# Mutating a minibinder against a Flavobacteriaceae NlpE-like protein

The target is an NlpE-like protein from Flavobacteriaceae.

Target sequence: MKSKNIIQIVMVAFFMLTLSSFKNIQNAKTITAVFDGAEDYGYNFIFTNDDEDERTITFQNINNDVLKSFDLNSDALIGTKMKVTYTTEILVEEDEDGFEIETEASTITKLEKVK

Starting binder: QPHATRAERRFNQLMADLVMTQQHLRELQQELQQAQQQQQQSQQQQQEIRHLQGRIRRQQRRIERLQNEINQTYTEEERERWGRKFRAYLARRQ

Backbone model:
Amino acid sequence: MKSKNIIQIVMVAFFMLTLSSFKNIQNAKTITAVFDGAEDYGYNFIFTNDDEDERTITFQNINNDVLKSFDLNSDALIGTKMKVTYTTEILVEEDEDGFEIETEASTITKLEKVK
Amino acid sequence: QPHATRAERRFNQLMADLVMTQQHLRELQQELQQAQQQQQQSQQQQQEIRHLQGRIRRQQRRIERLQNEINQTYTEEERERWGRKFRAYLARRQ
């Protein structure tokens, strides 16, 4: 069941890579967050919002040149505070009856250690 | 063509993250149980068990953060309305 997890297929950027949502990549965003490990579904980060609530954000993809500089696939960087630059694409799944669900998938395009 | 608002897309993302994280946690717990039952007390096996335990703790905290964000960001009406749609989506994928 692990390799065929239906939910993971919806959240994985595989459909995003085969479909045309690339027009939104010009709107890169930057946040400061702490790396919280990688799983097979993506790269997890934690940030604190203005109300001091800890929130999570997961990036499904990462540019290869960034991964060469910061090996997020190991545990070594867990707990490291980083400035994360990323883009977000809309994932649309629609069936034959016109039922539609829209989610988002994000790609890390730049990482910098902070302090 | 996107038709949902940014708020609904964010809700769908949080729900998908929550459900996937819950399933992933169950898988890690099964893997940990198997590792504890089958493996002897070598240092390498103990490192794997500690690694799995760390991943499990992080997934449990991630579930809590996702649940908190959903409850704090959306009204009960939005959670009911968009939750029904999201559950219908999950059912259609089976």

All structures and outcomes here are computed predictions, plausible but untested by experiment.

## R9K, R65W and E69F

The R9K/R65W/E69F mutant is one to drop: it is predicted to bind far worse than the starting binder, our first working design. Originally, binder R9 in helix 1 forms a salt bridge with target E102. In helix 2, R65 pairs with target D36 and E69 rests against target R55. The mutant has no reliable placement, so its contacts cannot single out a cause.

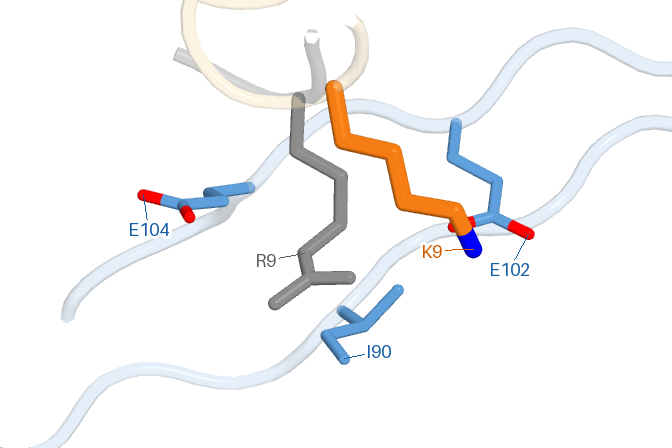
R9K overlaid on the earlier pose near target I90, E102 and E104, with the old side chain gray, the new one orange and target residues blue. Each close-up shows one of several predicted models, with close polar atoms joined by dashes; a bond that most other predictions lack is treated as absent in the text.

## A4H and E69W

For the binder in complex with the target, A4H with E69W is predicted to reduce affinity sharply. Binder A4, in the N-terminal loop, has no lasting contact to lose, whereas E69 lies against target R55. Replacing that acid with a bulky ring may be costly, but the mutant never settles into a trustworthy pose.

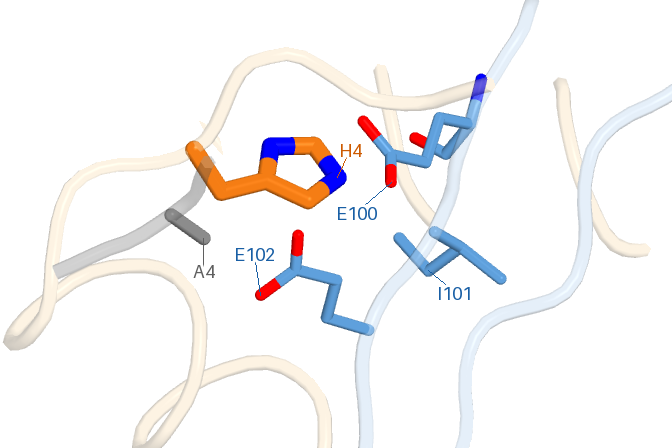
A4H overlaid on the earlier pose near target E100, I101 and E102.

## R9K, R55E and R62K

In terms of predicted binding, R9K, R55E and R62K make the binder far inferior to the working design. In helix 2, binder R55 pairs with target E39, and R62 hydrogen-bonds to target N44 and T58. No dependable complex emerges. Repulsion between the new glutamate and target E39 is one possible contributor.

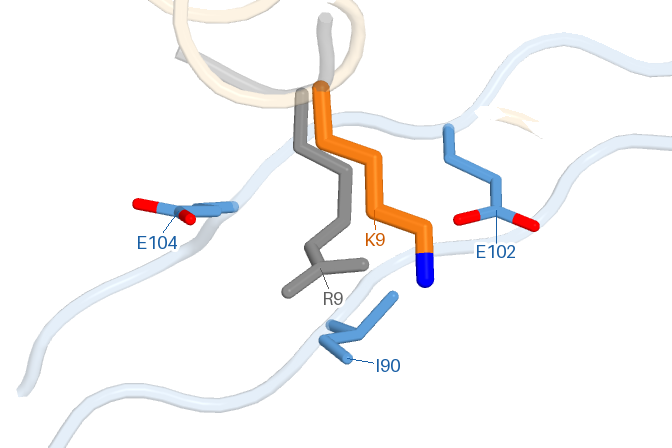
R9K overlaid on the earlier pose beside target I90, E102 and E104.

## E27R

The E27R mutant is a keeper, predicted to bind the target better. In helix 1, the old glutamate only grazes target K2, and the new arginine only grazes target D40. Binder Q13 also gains a hydrogen bond to the target's E104 backbone. With so little direct contact, the benefit may come from reversing a negative charge near an acidic surface. E27R enters the working design.

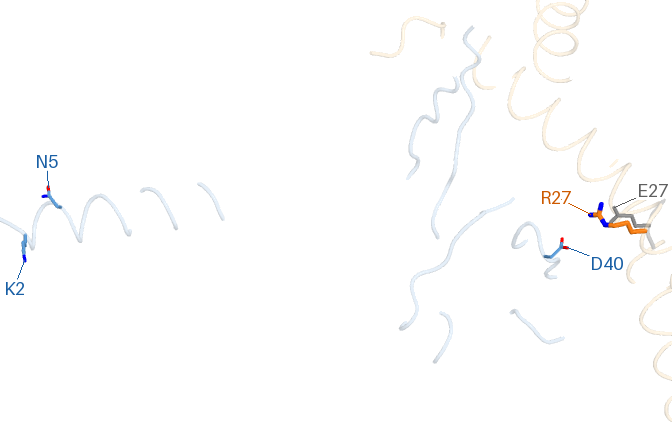
E27R with target K2, N5 and D40.

## E69Y and R93Q

In the modelled complex, E69Y with R93Q is a strongly affinity-reducing change. Binder Y69 still lies against target R55, while position 93, in helix 3, moves from brushing target E93 to touching I6. The binder shifts, and the backbones of its H3 and A4 lose their hydrogen bonds to target E102. Every aromatic tried at 69 has now fared badly, though always alongside other mutations.

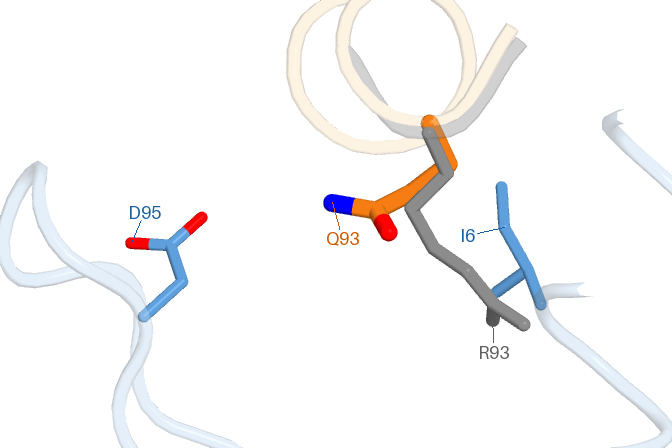
R93Q near target I6 and D95, with the old binder overlaid on the new pose.

## R58K

R58K is expected to leave the binder far inferior to the working design. This helix 2 residue still touches target D36 but loses its hydrogen bond to that backbone, and binder R62 loses its bond to target N44. Since the charge is unchanged, arginine's reach and branched, hydrogen-bonding tip are probably what matter.

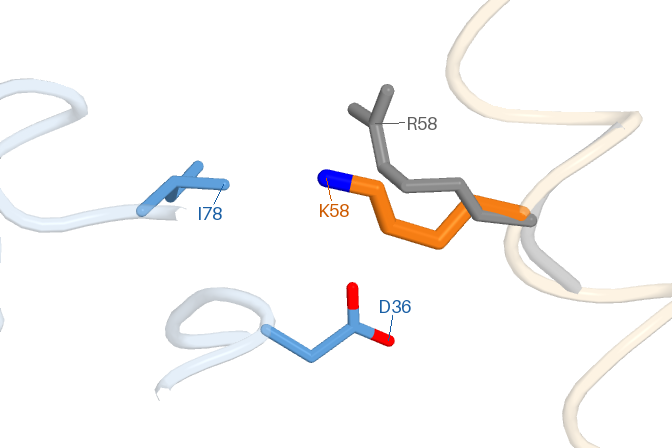
R58K near target D36 and I78, with the old binder overlaid on the new pose.

## Q13Y and H24W

Drop the Q13Y/H24W mutant, which is predicted to bind far worse. In helix 1, Y13 touches target E104 without glutamine's bond to its backbone. W24 keeps histidine's contacts with target E39 and Y41 and adds D40. The pose shifts and the N-terminal loop loses its bonds to target E102, suggesting that the added bulk reseats the binder.

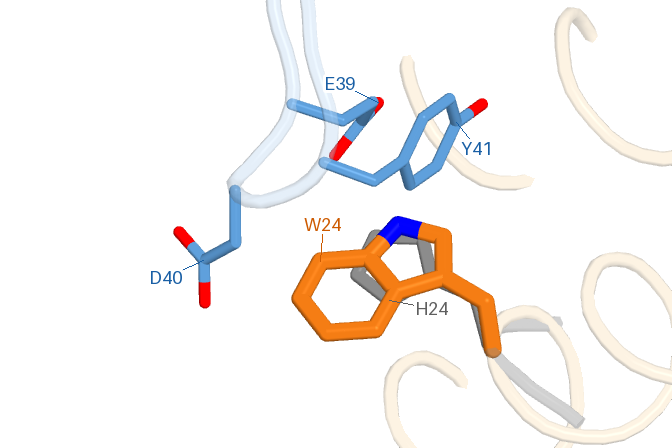
H24W with target E39, D40 and Y41.

## Q13S, M20I and Y89A

For the complex, Q13S, M20I and Y89A together are computed to lower affinity greatly. Binder S13 keeps the bond to the target's E104 backbone, and I20, also in helix 1, still meets target Y41. In helix 3, Y89 hydrogen-bonds to target E93 and covers F99 and I101, whereas alanine reaches only I101. Binder R9 and R65 also lose salt bridges to target E102 and E54, respectively. This mutant cannot apportion the blame.

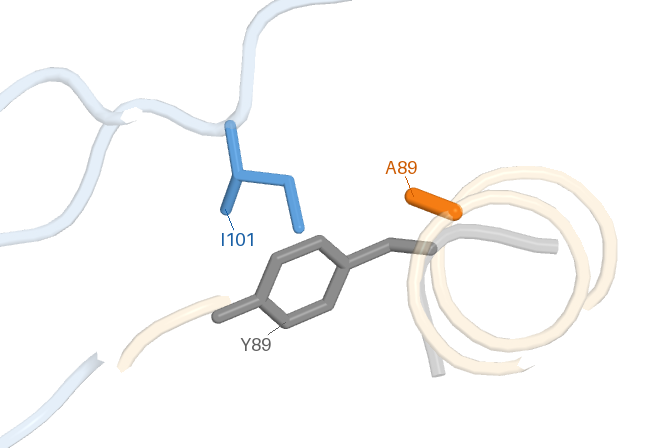
Y89A near target I101, with the old binder overlaid on the new pose.

## A4P, M20L and R93N

In predicted binding, A4P, M20L and R93N make the binder inferior to the working design. Proline has no backbone NH to donate, and position 4 loses its bond to target E102, as does binder H3. L20 adds target I7 and Q8 to its Y41 contact, and N93 reaches target V10, but these gains apparently do not compensate.

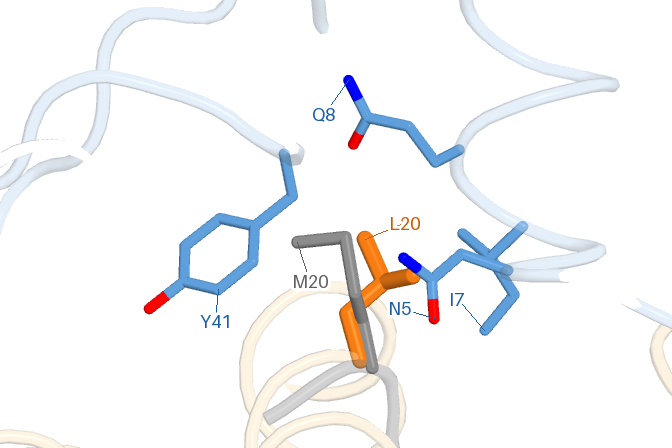
M20L near target N5, I7, Q8 and Y41, with the old binder overlaid on the new pose.

## H51R, Q67K and A88E

Keep the H51R/Q67K/A88E mutant, which is predicted to bind better. In helix 2, arginine at 51 turns a hydrogen bond with target D75 into a salt bridge, while position 67 makes no lasting contact either way. In helix 3, E88 touches target F99 as alanine does. The new charge pair is the likeliest explanation, though it is not tested alone. All three mutations join the working design.

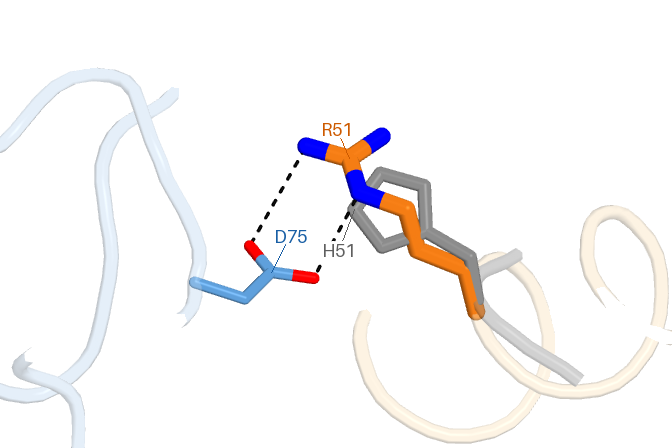
H51R with target D75.

## Y89S

For the bound complex, Y89S is predicted to be an affinity-reducing change. Serine retains target I101 but gives up tyrosine's contacts with E93 and F99, and binder F86 loses touch with I101. A small polar group may be a poor partner for this hydrophobic patch.

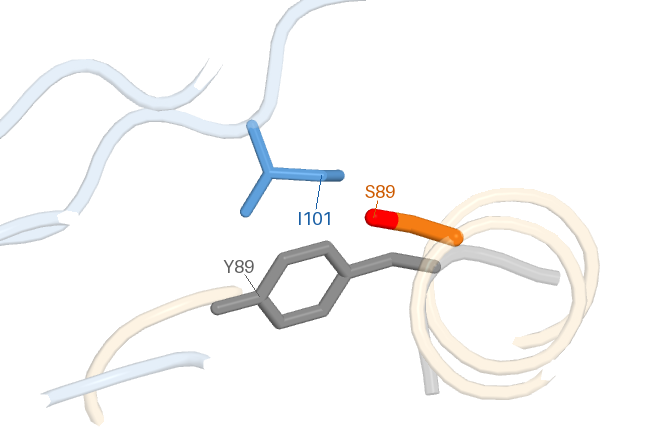
Y89S near target I101, with the old binder overlaid on the new pose.

## R62L

As modelled, R62L makes the binder far inferior to the working design. Binder R62 hydrogen-bonds to target Y41, N44, T56 and T58. Leucine's side chain can make none of these bonds, and the mutant has no credible docking position. This polar network appears to anchor the interface.

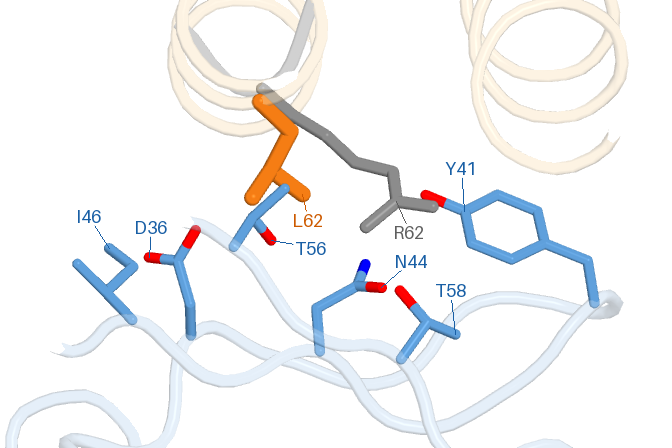
R62L overlaid on the earlier pose among target D36, Y41, N44, I46, T56 and T58.

## H3R and Q13R

The H3R/Q13R mutant is another to drop, with weaker predicted binding. Binder R3 merely skims target E100, and the backbone bonds from positions 3 and 4 to target E102 disappear. R13 leaves target E104 for I101. Extra positive charge does not seem to make up for lost backbone bonds, even beside an acidic strand.

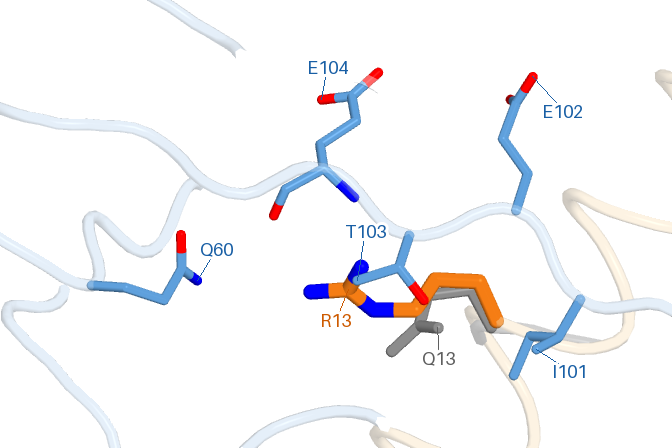
Q13R near target Q60 and I101 to E104, with the old binder overlaid on the new pose.

## Y89A

For the binder in complex with the target, Y89A alone is predicted to be roughly affinity-neutral. Alanine loses target E93 but this time touches both F99 and I101, although binder K85 loses its hold on target F99 and E100. The ring therefore seems dispensable here, and nonpolar alanine may suit the patch better than serine. The working design retains Y89.

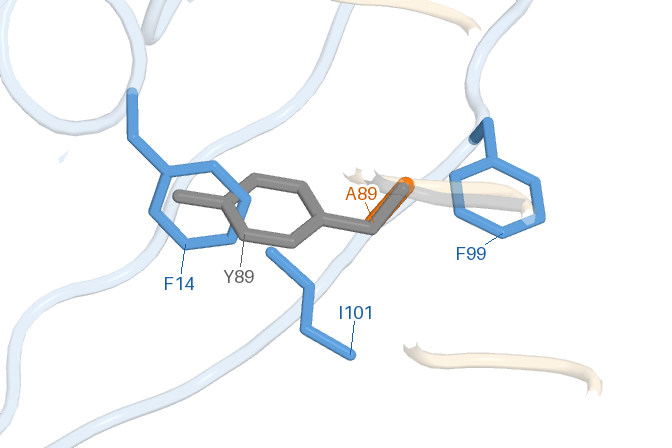
Y89A near target F14, F99 and I101, with the old binder overlaid on the new pose.

## M20F and R65N

In terms of expected binding, M20F and R65N leave the binder inferior to the working design. F20 loses methionine's contact with target Y41. Binder R65 spans target I46, E54, R55 and T56 and pairs with E54, whereas the short, neutral asparagine only touches E54. Either loss could explain the decline.

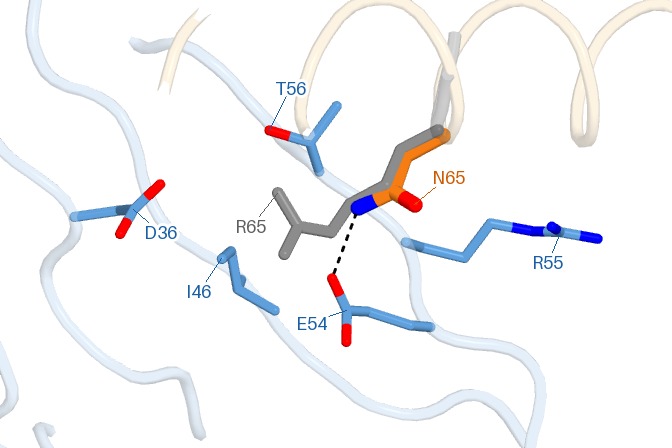
R65N with target D36, I46, E54, R55 and T56.

## Q13S and M20I

The Q13S/M20I mutant is a keeper, with better predicted binding. Binder S13 preserves the bond to the target's E104 backbone with less bulk, I20 stays against target Y41, and binder R27 gains a salt bridge with target D40. A snugger fit of helix 1 is plausible, but neither mutation can be credited alone. The pair fared far worse with Y89A on an earlier working design, so context evidently matters. Both are carried forward.

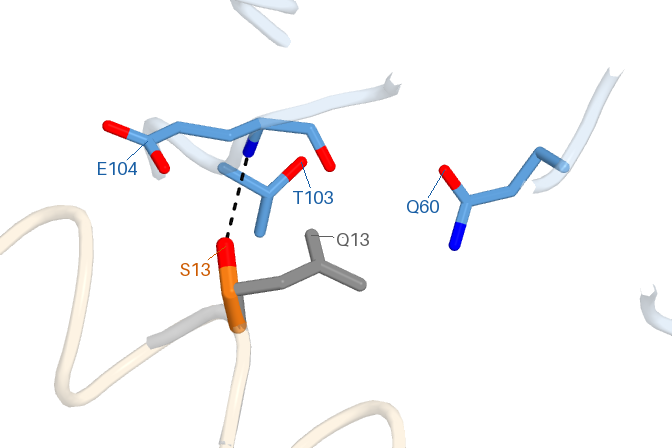
Q13S with target Q60, T103 and E104.

## R9K and R92V

In the computed complex, R9K with R92V reduces affinity severely. Binder K9 trades target I90 and E102 for V92 and E100. In helix 3, valine at 92 forfeits arginine's salt bridges to target D95 and D97 and its contact with F99. The binder shifts and its loop releases target E102, suggesting that one or both arginines hold it in register.

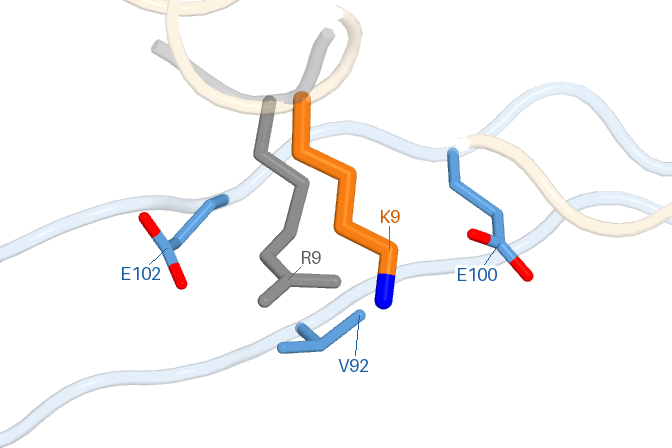
R9K near target V92, E100 and E102, with the old binder overlaid on the new pose.

## H3K

H3K is predicted to make the binder inferior to the working design. The lysine forms salt bridges with target E94 and E100, but the pose shifts and binder positions 3 and 4 lose their backbone bonds to target E102. The new charge pairs seem to draw the loop out of a better arrangement.

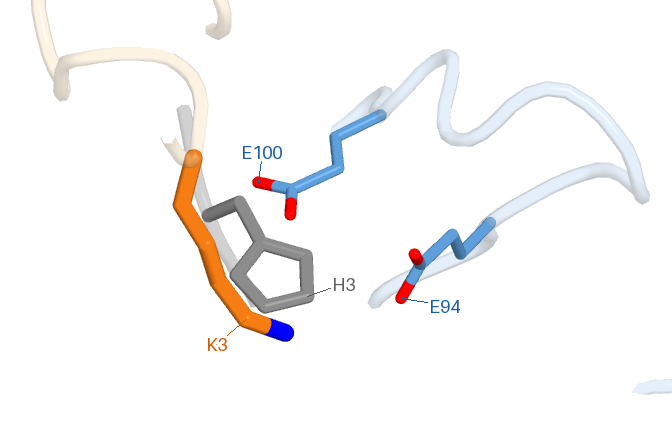
H3K near target E94 and E100, with the old binder overlaid on the new pose.

## R9K, R10T and H24K

Drop the R9K/R10T/H24K mutant, as its predicted binding is far worse. In helix 1, R9 pairs with target E102, R10 has no lasting partner, and H24 hydrogen-bonds to target E39 while lying against Y41. The mutant cannot be placed reliably, leaving the cause unresolved. Every mutant carrying R9K fares badly, but none isolates it.

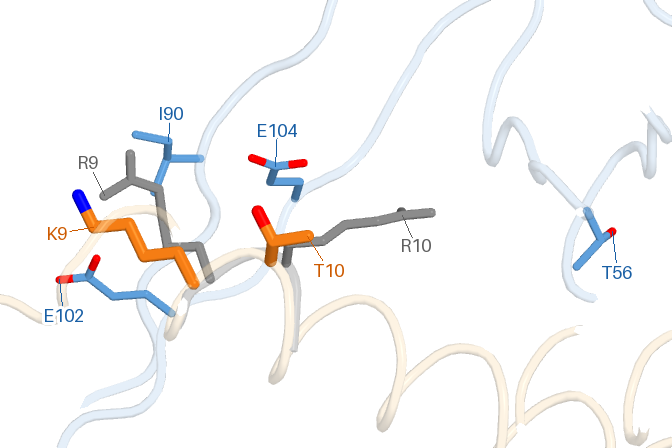
R9K and R10T overlaid on the earlier pose near target T56, I90, E102 and E104.

## The final design

The best design carries Q13S, M20I, E27R, H51R, Q67K and A88E. It is predicted to bind far better than the starting binder, with a confidently modelled interface.

Final binder: QPHATRAERRFNSLMADLVITQQHLRRLQQELQQAQQQQQQSQQQQQEIRRLQGRIRRQQRRIERLKNEINQTYTEEERERWGRKFREYLARRQ

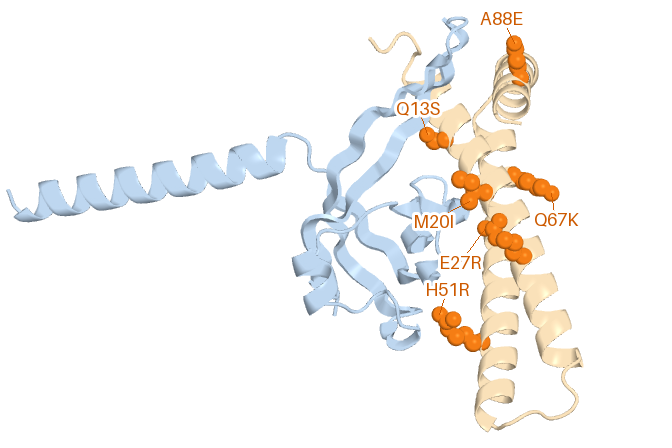
The final complex, with the target pale blue, the binder pale orange and the side chains that differ from the start as orange spheres.

## What this target wants

The predictions favor arginines facing the target's acidic and polar groups. The clearest cases are binder R62, bonded to target Y41, N44, T56 and T58, and binder R58, at the target's D36 backbone, where even lysine falls short. Arginine is also favored at 27, near target D40. Evidence from combined mutations supports it at 9, 51, 55, 65 and 92, opposite target E102, D75, E39, D36/E54 and D95/D97, respectively.

Elsewhere, the models favor binder H3 and A4 with their backbones bonded to target E102, serine at 13 together with isoleucine at 20, and histidine at 24 beside target E39 and Y41. Position 89 accepts tyrosine or, in some contexts, alanine against target F99 and I101.

The predictions argue against serine at 89, long basic residues at 3 and, less certainly, aromatics at 13, 20, 24, 65 and 69. Above all, they disfavor new contacts that come at the cost of the loop's backbone bonds or the arginine network of helix 2.